# Side-chain swaps in an antibody Fv against a Lactococcus lactis helix-turn-helix protein

Target, from a helix-turn-helix domain-containing protein of Lactococcus lactis: MEYQPNDFLTTDEIAKYYGISKPTVYNRKNDMRLISRFQPAIKFGGRRIRFKELEEFFAYFGTPECRNELNRIKALNRSKK

Starting Fv: VH: QVQLQESGPGLVKPSETLSLTCTVSGFSVSSSTVSWIRQPPGKGLEWIGYIIYTGFTIFHSPLKSRVTISVDTSKNQFSLKLSSVTAADTAVYYCAKVGRRNRPPPFLAARNEYWGQGTLVTVSS VL: DIQMTQSPSSLSASVGDRVTITCRASENIYDFLAWYQQKQGKAPKLLLYAADTLEDGVPSRFSGSGSGTDYTLTISSLQPEDFATYFCQHGFTVPPTFGQGTKLEIK

Co-folded model of the target and the binder:
């Protein structure tokens, strides 16, 4: 299935396209929400994600910088409880 | 048929900028990822970075401050610039198409499916 | 960075031999491993990815195995065109790094 940059994908479409489980898609979506560059790509109450940012996020997710950023944000959010 | 071809000056003076172009055909630029890899003469391979068609880039950390990678989808071209070169930057430079079939997470896969022929860049006075 | 160490650095073998090249990662790479063949003066050619999956057009005498940190490339019956340098590469994290190479020479 070929998607265009401005296509918005559902959880089912993302899982099928990347060959990953729906729980993994939910986890990646939650991670995207924490990062200011990627949060705006999540639309329609979280049901759809723009393909352009999804591709960029998966590229970024493999970097140590992404892991450090997510860990920092999650630690800060826990301290604000 | 998938093809990639590197082009650019073979000789660059120290402290100047190395600039290369990768011209591609036989695949859709609009959904493609291209890596730049180099190989110093008689030595191993070193990943420089990659770019996806949207212009989003990831670089090898030691090179990050000196490297720019870009794409022009209308010309089917990817570009590499490496500033402030020294003799240590002498290498054969390759561009390679990253394969997407059976791509596992994380998205960054070690699957350079098609390679250009390479171009030698020598950094010398 | 994850470091990839190949063994041996060089190997002499005869046509028809079974050869084995190993690649060790400094930490678990979860099967995100590719093998490349590079003939002198040429670009690398992808042989296997995902540790054990053959790239299209690669002869079945090439096979991959391993998991975790230890991976193996096997050529079951060496052919004259197989004399080359072989590299492994992980793709688990950034940067994807290569092994130092194994030069396979005719005996």

The site includes the target's helical residues K52, E55, E56, A59 and Y60 and the loop residues G62 and T63. CDR-H2 supplies most of the starting contacts, while VH R100 forms a salt bridge with E55 and VL V94 meets the loop.

Binder residues are marked VH or VL and numbered sequentially along each chain; unmarked residues are the target's. Each mutant is compared with its parent, the best design so far. All structures and binding changes come from computation, not experiment.

## VH F107W and VL V94R

With VH F107W and VL V94R, the Fv is predicted to bind worse. In the parent, VL V94 rests against T63 and shares a backbone hydrogen bond with G62, while VH F107 has no stable contact. Both replacements are bulkier, but the mutant cannot be placed reliably, so the cause is unclear.

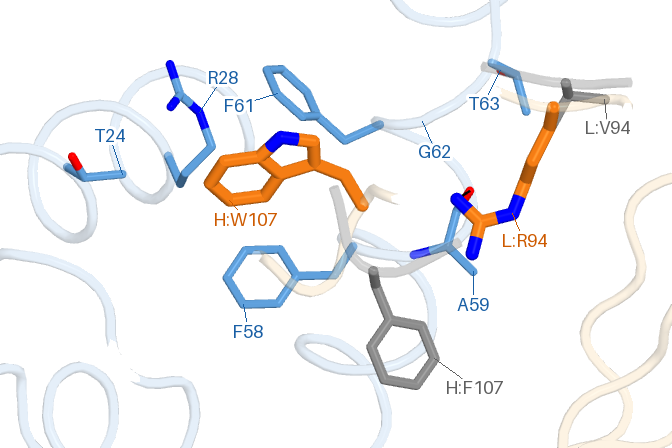
VH F107W and VL V94R near target F58, A59, G62 and T63, with old side chains gray, new ones orange and target residues blue. In every panel, a dashed line is a polar contact in that particular model; the discussion ignores those that don't recur across predictions.

## VH Y50W, F56E and L108F

Combining VH Y50W, F56E and L108F gives a mutant predicted to bind far worse, with an uncertain pose. VH Y50 originally touches A59, and VH L108 is unengaged. VH F56 lies against R37, E56, A59 and Y60, so glutamate there may both remove aromatic packing and repel E56, although that swap is not isolated.

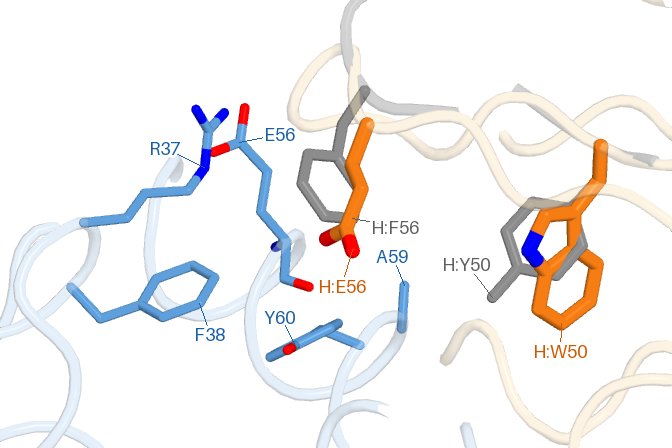
VH F56E and Y50W, overlaid on the parent's pose, near target R37, E56, A59 and Y60.

## VH F107P and VL V94T

The pair VH F107P and VL V94T is predicted to bind worse. Proline restricts CDR-H3 at a position with no lasting contact, and threonine adds polarity beside T63. Without a dependable pose, their effects cannot be separated.

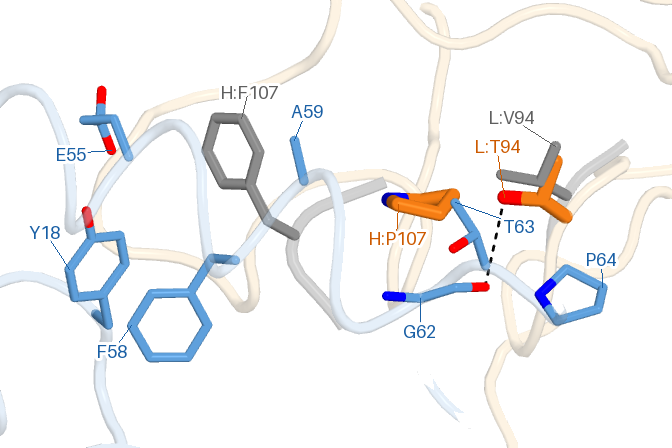
VH F107P and VL V94T near target F58, A59, G62 and T63.

## VH I58H and R100Y

VH I58H with R100Y is predicted to bind much worse, and the pose is unresolved. Histidine replaces an aliphatic contact with T63, while tyrosine cannot reproduce the salt bridge from VH R100 to E55. Either change could contribute.

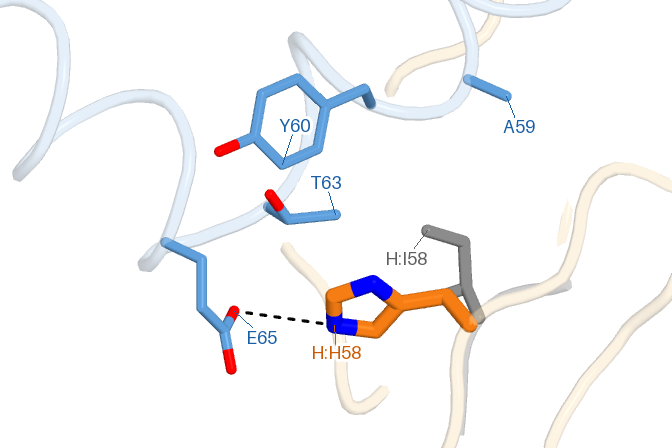
VH I58H near target A59, Y60, T63 and E65.

## VL T93R

The single swap VL T93R is predicted to bind worse. The parent's threonine, in CDR-L3, only grazes G62, and the mutant has no trustworthy pose. The contacts offer no explanation.

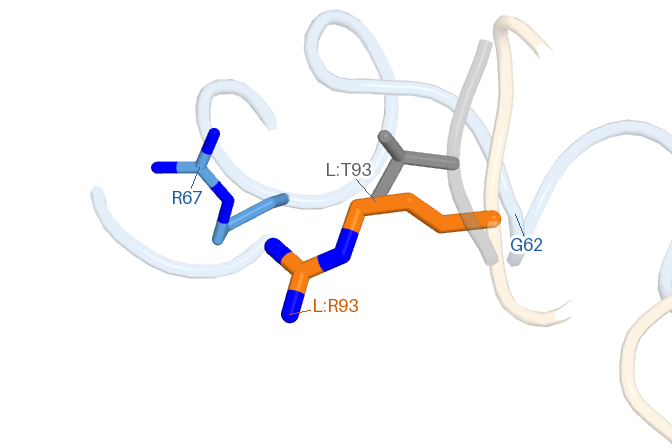
VL T93R near target G62 and R67.

## VH N102K and P104V

Together, VH N102K and P104V are predicted to bind better, and both are kept. Neither original CDR-H3 residue holds a contact. The lysine also stays free, the valine brushes Y18, and a salt bridge between VH K64 and E65 disappears. These contacts hardly explain the gain, though removing a proline may let the loop settle differently.

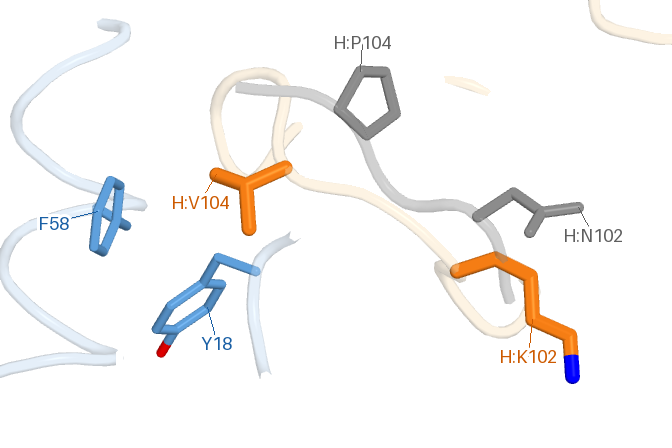
VH N102K and P104V near target Y18 and F58.

## VH T54L and VL T93V

A mutant carrying VH T54L and VL T93V is predicted to bind worse. VH T54 sits against K52 and hydrogen-bonds to E56, whereas leucine lacks the hydroxyl and loses both contacts. VL 93 skims G62 as before. New contacts from VH S31 to P5 and VH Y53 to K52 apparently do not compensate.

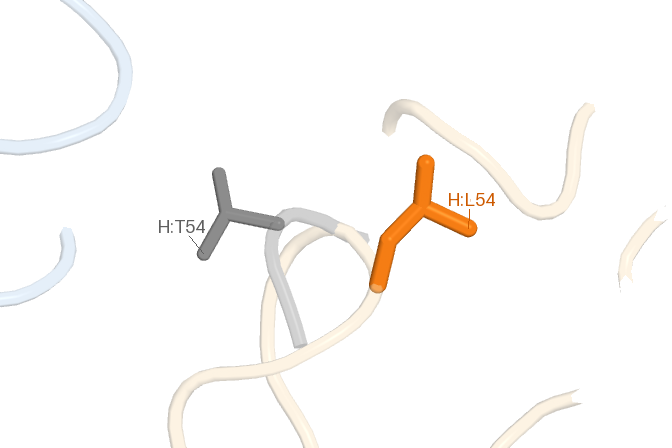
VH T54L, with the parent overlaid on the mutant's pose and no target residue near enough to draw.

## VH I58V and VL D31S

VH I58V plus VL D31S is predicted to bind better and becomes the parent. The smaller valine retains isoleucine's contacts with A59 and T63, and VL 31 stays off the target. Elsewhere, VH F107 reaches G62 and VH Y53 loses a hydrogen bond to E55. The source of the gain is not evident.

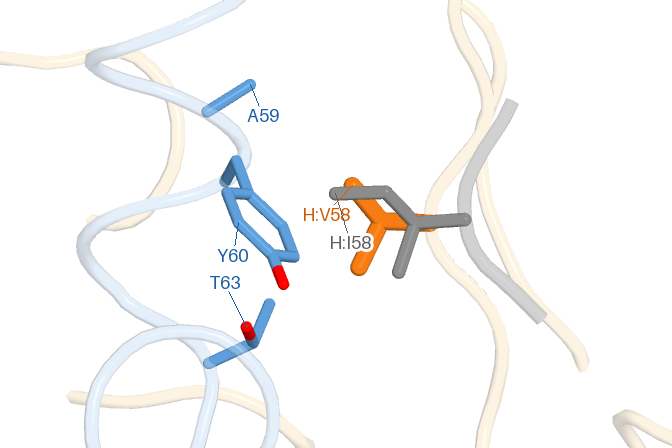
VH I58V near target A59, Y60 and T63.

## VH P106N

On its own, VH P106N is predicted to bind worse. The proline ring lies against F58 and A59, but asparagine makes only a glancing contact with G62, which VH F107 now leaves. In this loop, the lost nonpolar packing seems to outweigh a new hydrogen bond from VH Y50 to the A59 backbone.

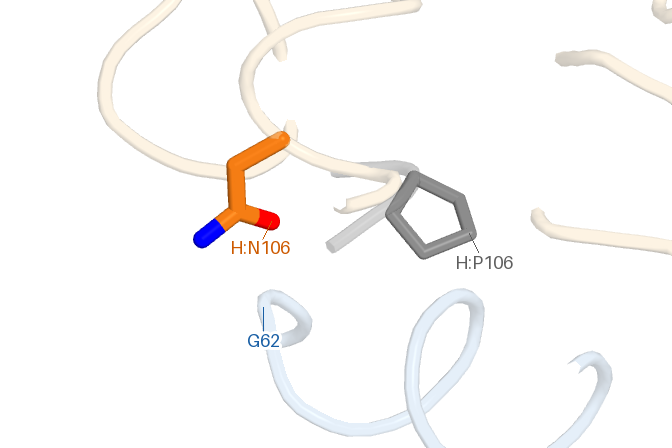
VH P106N near target G62, with the parent overlaid on the mutant's pose.

## VH P106N, F107P and L108F

The triple mutant VH P106N, F107P and L108F is predicted to bind better, and all three swaps carry forward. VH N106 touches F58 and A59 only lightly. VH 107 shifts from F58 and G62 to Y18, and VH 108, previously free, lays its new ring against E55 and A59. VH Y53 regains its bond to E55, while VH P105 leaves F58 and VL V94 leaves G62.

Each swap has already appeared in a less favorable mutant. The neighbors may now supply the packing that asparagine gives up, suggesting that this stretch works as a unit.

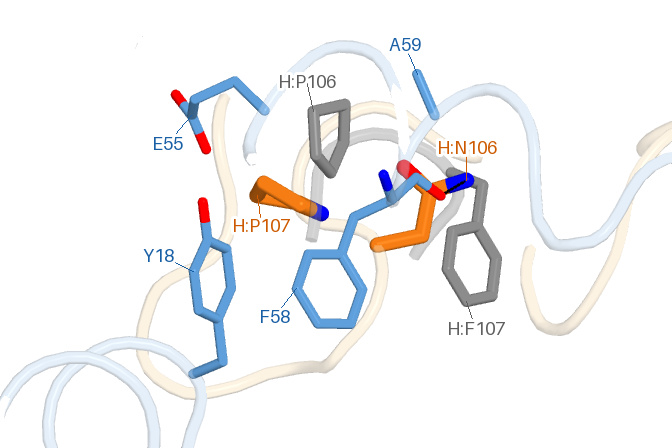
VH P106N and F107P near target Y18, E55, F58 and A59, with the parent overlaid on the mutant's pose.

## VH N106K, VL T93D and VL V94Q

Adding VH N106K, VL T93D and VL V94Q yields a mutant predicted to bind far worse. Charges replace neutral residues beside F58, A59 and G62, and glutamine replaces the valine against T63. These groups may suit a largely uncharged patch poorly, but the pose is too uncertain to tell.

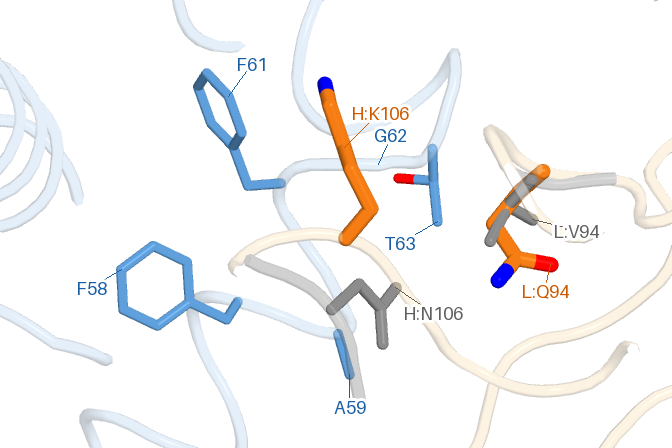
VH N106K and VL V94Q near target F58, A59, F61, G62 and T63.

## VL T93R in the current parent

Here VL T93R is predicted to bind about as well as the parent, and it is not kept. Arginine, like threonine, just grazes G62. Its earlier cost therefore seems to depend on the surrounding design.

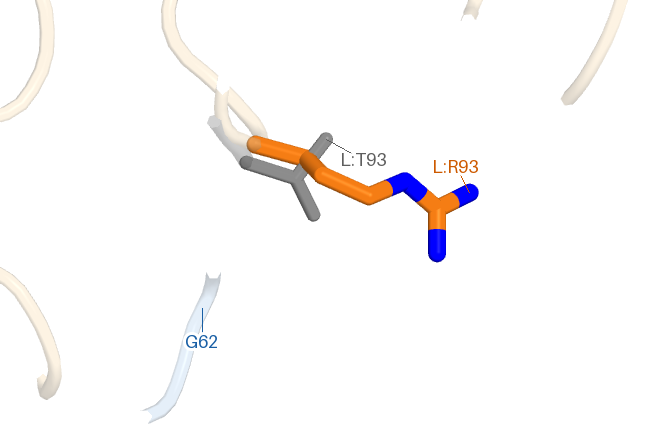
VL T93R beside target G62.

## VH Y50V, VH Y53F and VL V94T

With VH Y50V, VH Y53F and VL V94T, the Fv is predicted to bind much worse. Valine gives up the light contact of VH Y50 with A59, and VH I52 shifts from A59 to E55. VH F53 touches P5, F51 and E55 but has no hydroxyl to bond with E55. VL T94 still meets T63, so the VH swaps are the likelier cause.

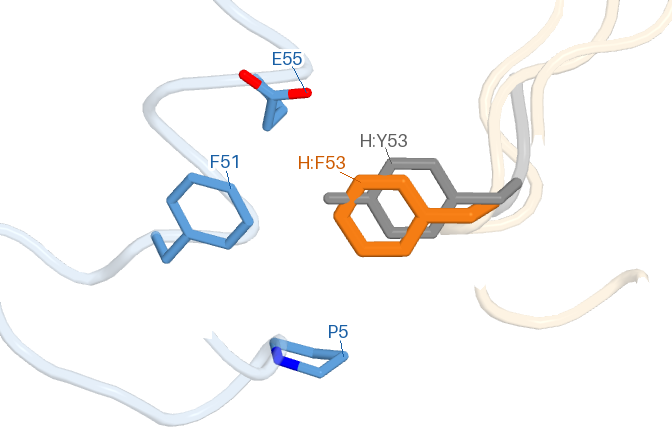
VH Y53F near target P5, F51 and E55.

## VH R103G

VH R103G is predicted to bind better and is retained. The arginine loosely borders K16 through G19, whereas glycine forms a backbone hydrogen bond with Y18, a role previously held by VH V104. VH K102 gains contact with Y18, VH P105 with F61 and VH I52 with E55, although VH R100 loses a bond to Y17. Glycine's small size and flexibility probably let the loop seat more closely.

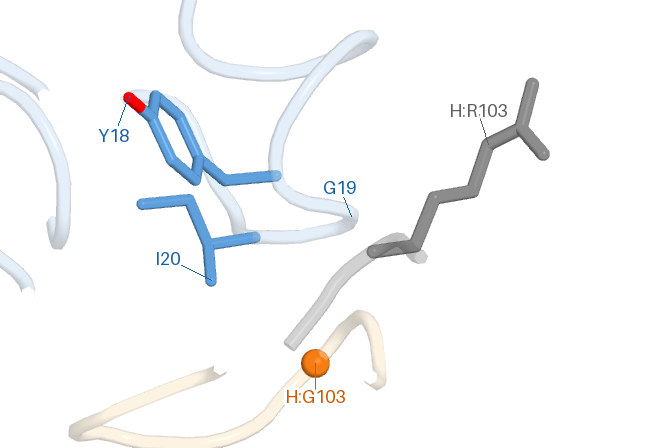
VH R103G near target Y18, G19 and I20, with the parent overlaid on the mutant's pose.

## VH G103S

The mutant VH G103S is predicted to bind worse. The backbone bond with Y18 gives way to a marginal contact. Even a small side chain appears to disfavor the conformation that glycine allows.

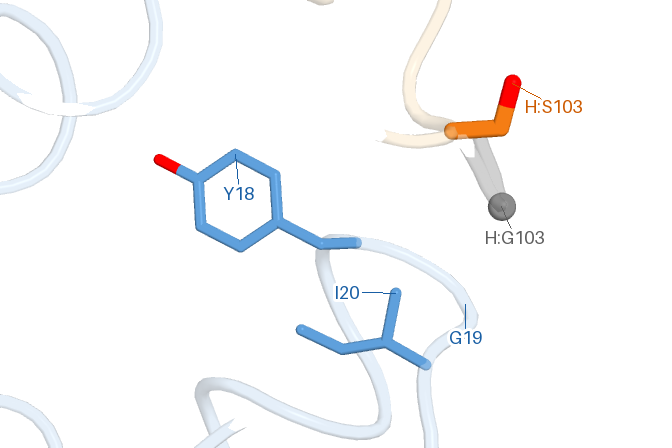
VH G103S near target Y18, G19 and I20.

## VH F56I, R100F and P105I

VH F56I, R100F and P105I together are predicted to bind far worse, with no reliable pose. They remove the ring lying across R37, F38, E56, A59 and Y60, the charge paired with E55, and the proline against F61. The share of each is unknown.

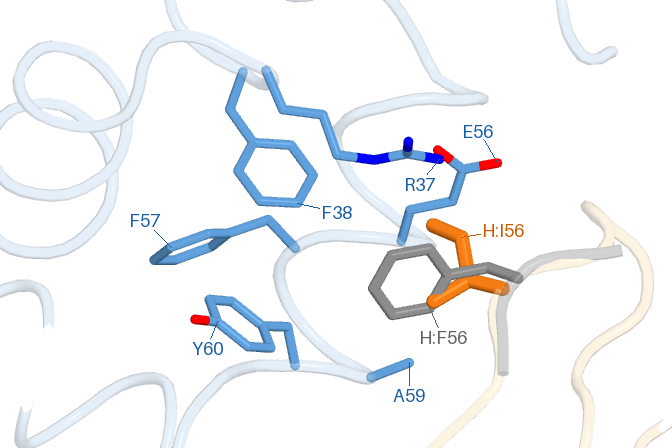
VH F56I, overlaid on the parent's pose, near target R37, F38, E56, A59 and Y60.

## VH N106Y

VH N106Y alone is predicted to bind much worse. In the current parent, the asparagine hydrogen-bonds to the backbone of F58, A59 and F61, whereas tyrosine merely brushes E55. VH Y50 and I52 also lose A59, and VH K102 loses Y18, despite some new contacts elsewhere. The large ring probably cannot fit where the compact amide sits.

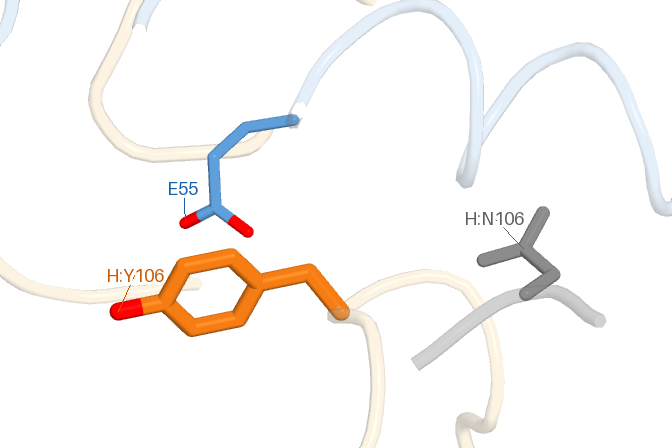
VH N106Y near target E55, with the parent overlaid on the mutant's pose.

## The final design and what the target favors

The best design carries VH I58V, N102K, R103G, P104V, P106N, F107P and L108F, with VL D31S. It is predicted to bind far better than the starting Fv, and its interface is modelled with confidence.

Final Fv: VH: QVQLQESGPGLVKPSETLSLTCTVSGFSVSSSTVSWIRQPPGKGLEWIGYIIYTGFTVFHSPLKSRVTISVDTSKNQFSLKLSSVTAADTAVYYCAKVGRRKGVPNPFAARNEYWGQGTLVTVSS VL: DIQMTQSPSSLSASVGDRVTITCRASENIYSFLAWYQQKQGKAPKLLLYAADTLEDGVPSRFSGSGSGTDYTLTISSLQPEDFATYFCQHGFTVPPTFGQGTKLEIK

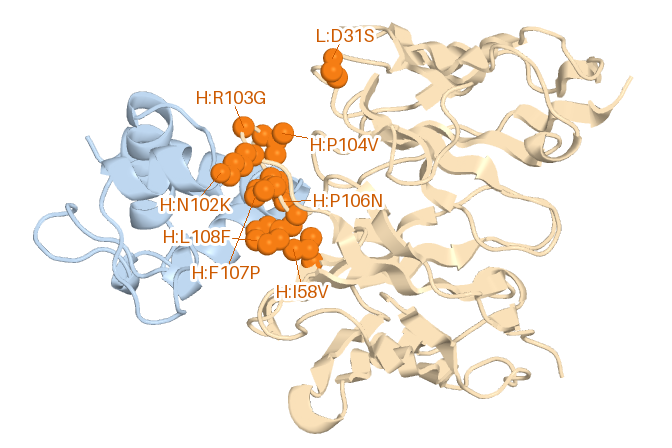
The final complex, with the target pale blue, the binder pale orange and side chains that differ from the start as orange spheres.

The predictions favor polar partners for the target's acidic residues: arginine at VH 100 and tyrosine at VH 53 for E55, and threonine at VH 54 for E56. Beside these, VH I52 and the aromatic VH F56 cover the helix, VH Y50 bonds to the A59 backbone, and VL V94 rests on T63. Support for these positions comes from contacts and combined swaps only.

In CDR-H3, the favored arrangement is glycine at VH 103, bonding to the Y18 backbone, and asparagine at VH 106, bonding to the backbone of F58, A59 and F61. Nonpolar rings at VH P105, P107 and F108 flank the asparagine and cover Y18, F58, A59 and F61.

The predictions argue against a side chain at VH 103, a bulky residue at VH 106, asparagine there without its accompanying swaps, and changes that strip away the partners of E55 and E56 or the ring at VH 56.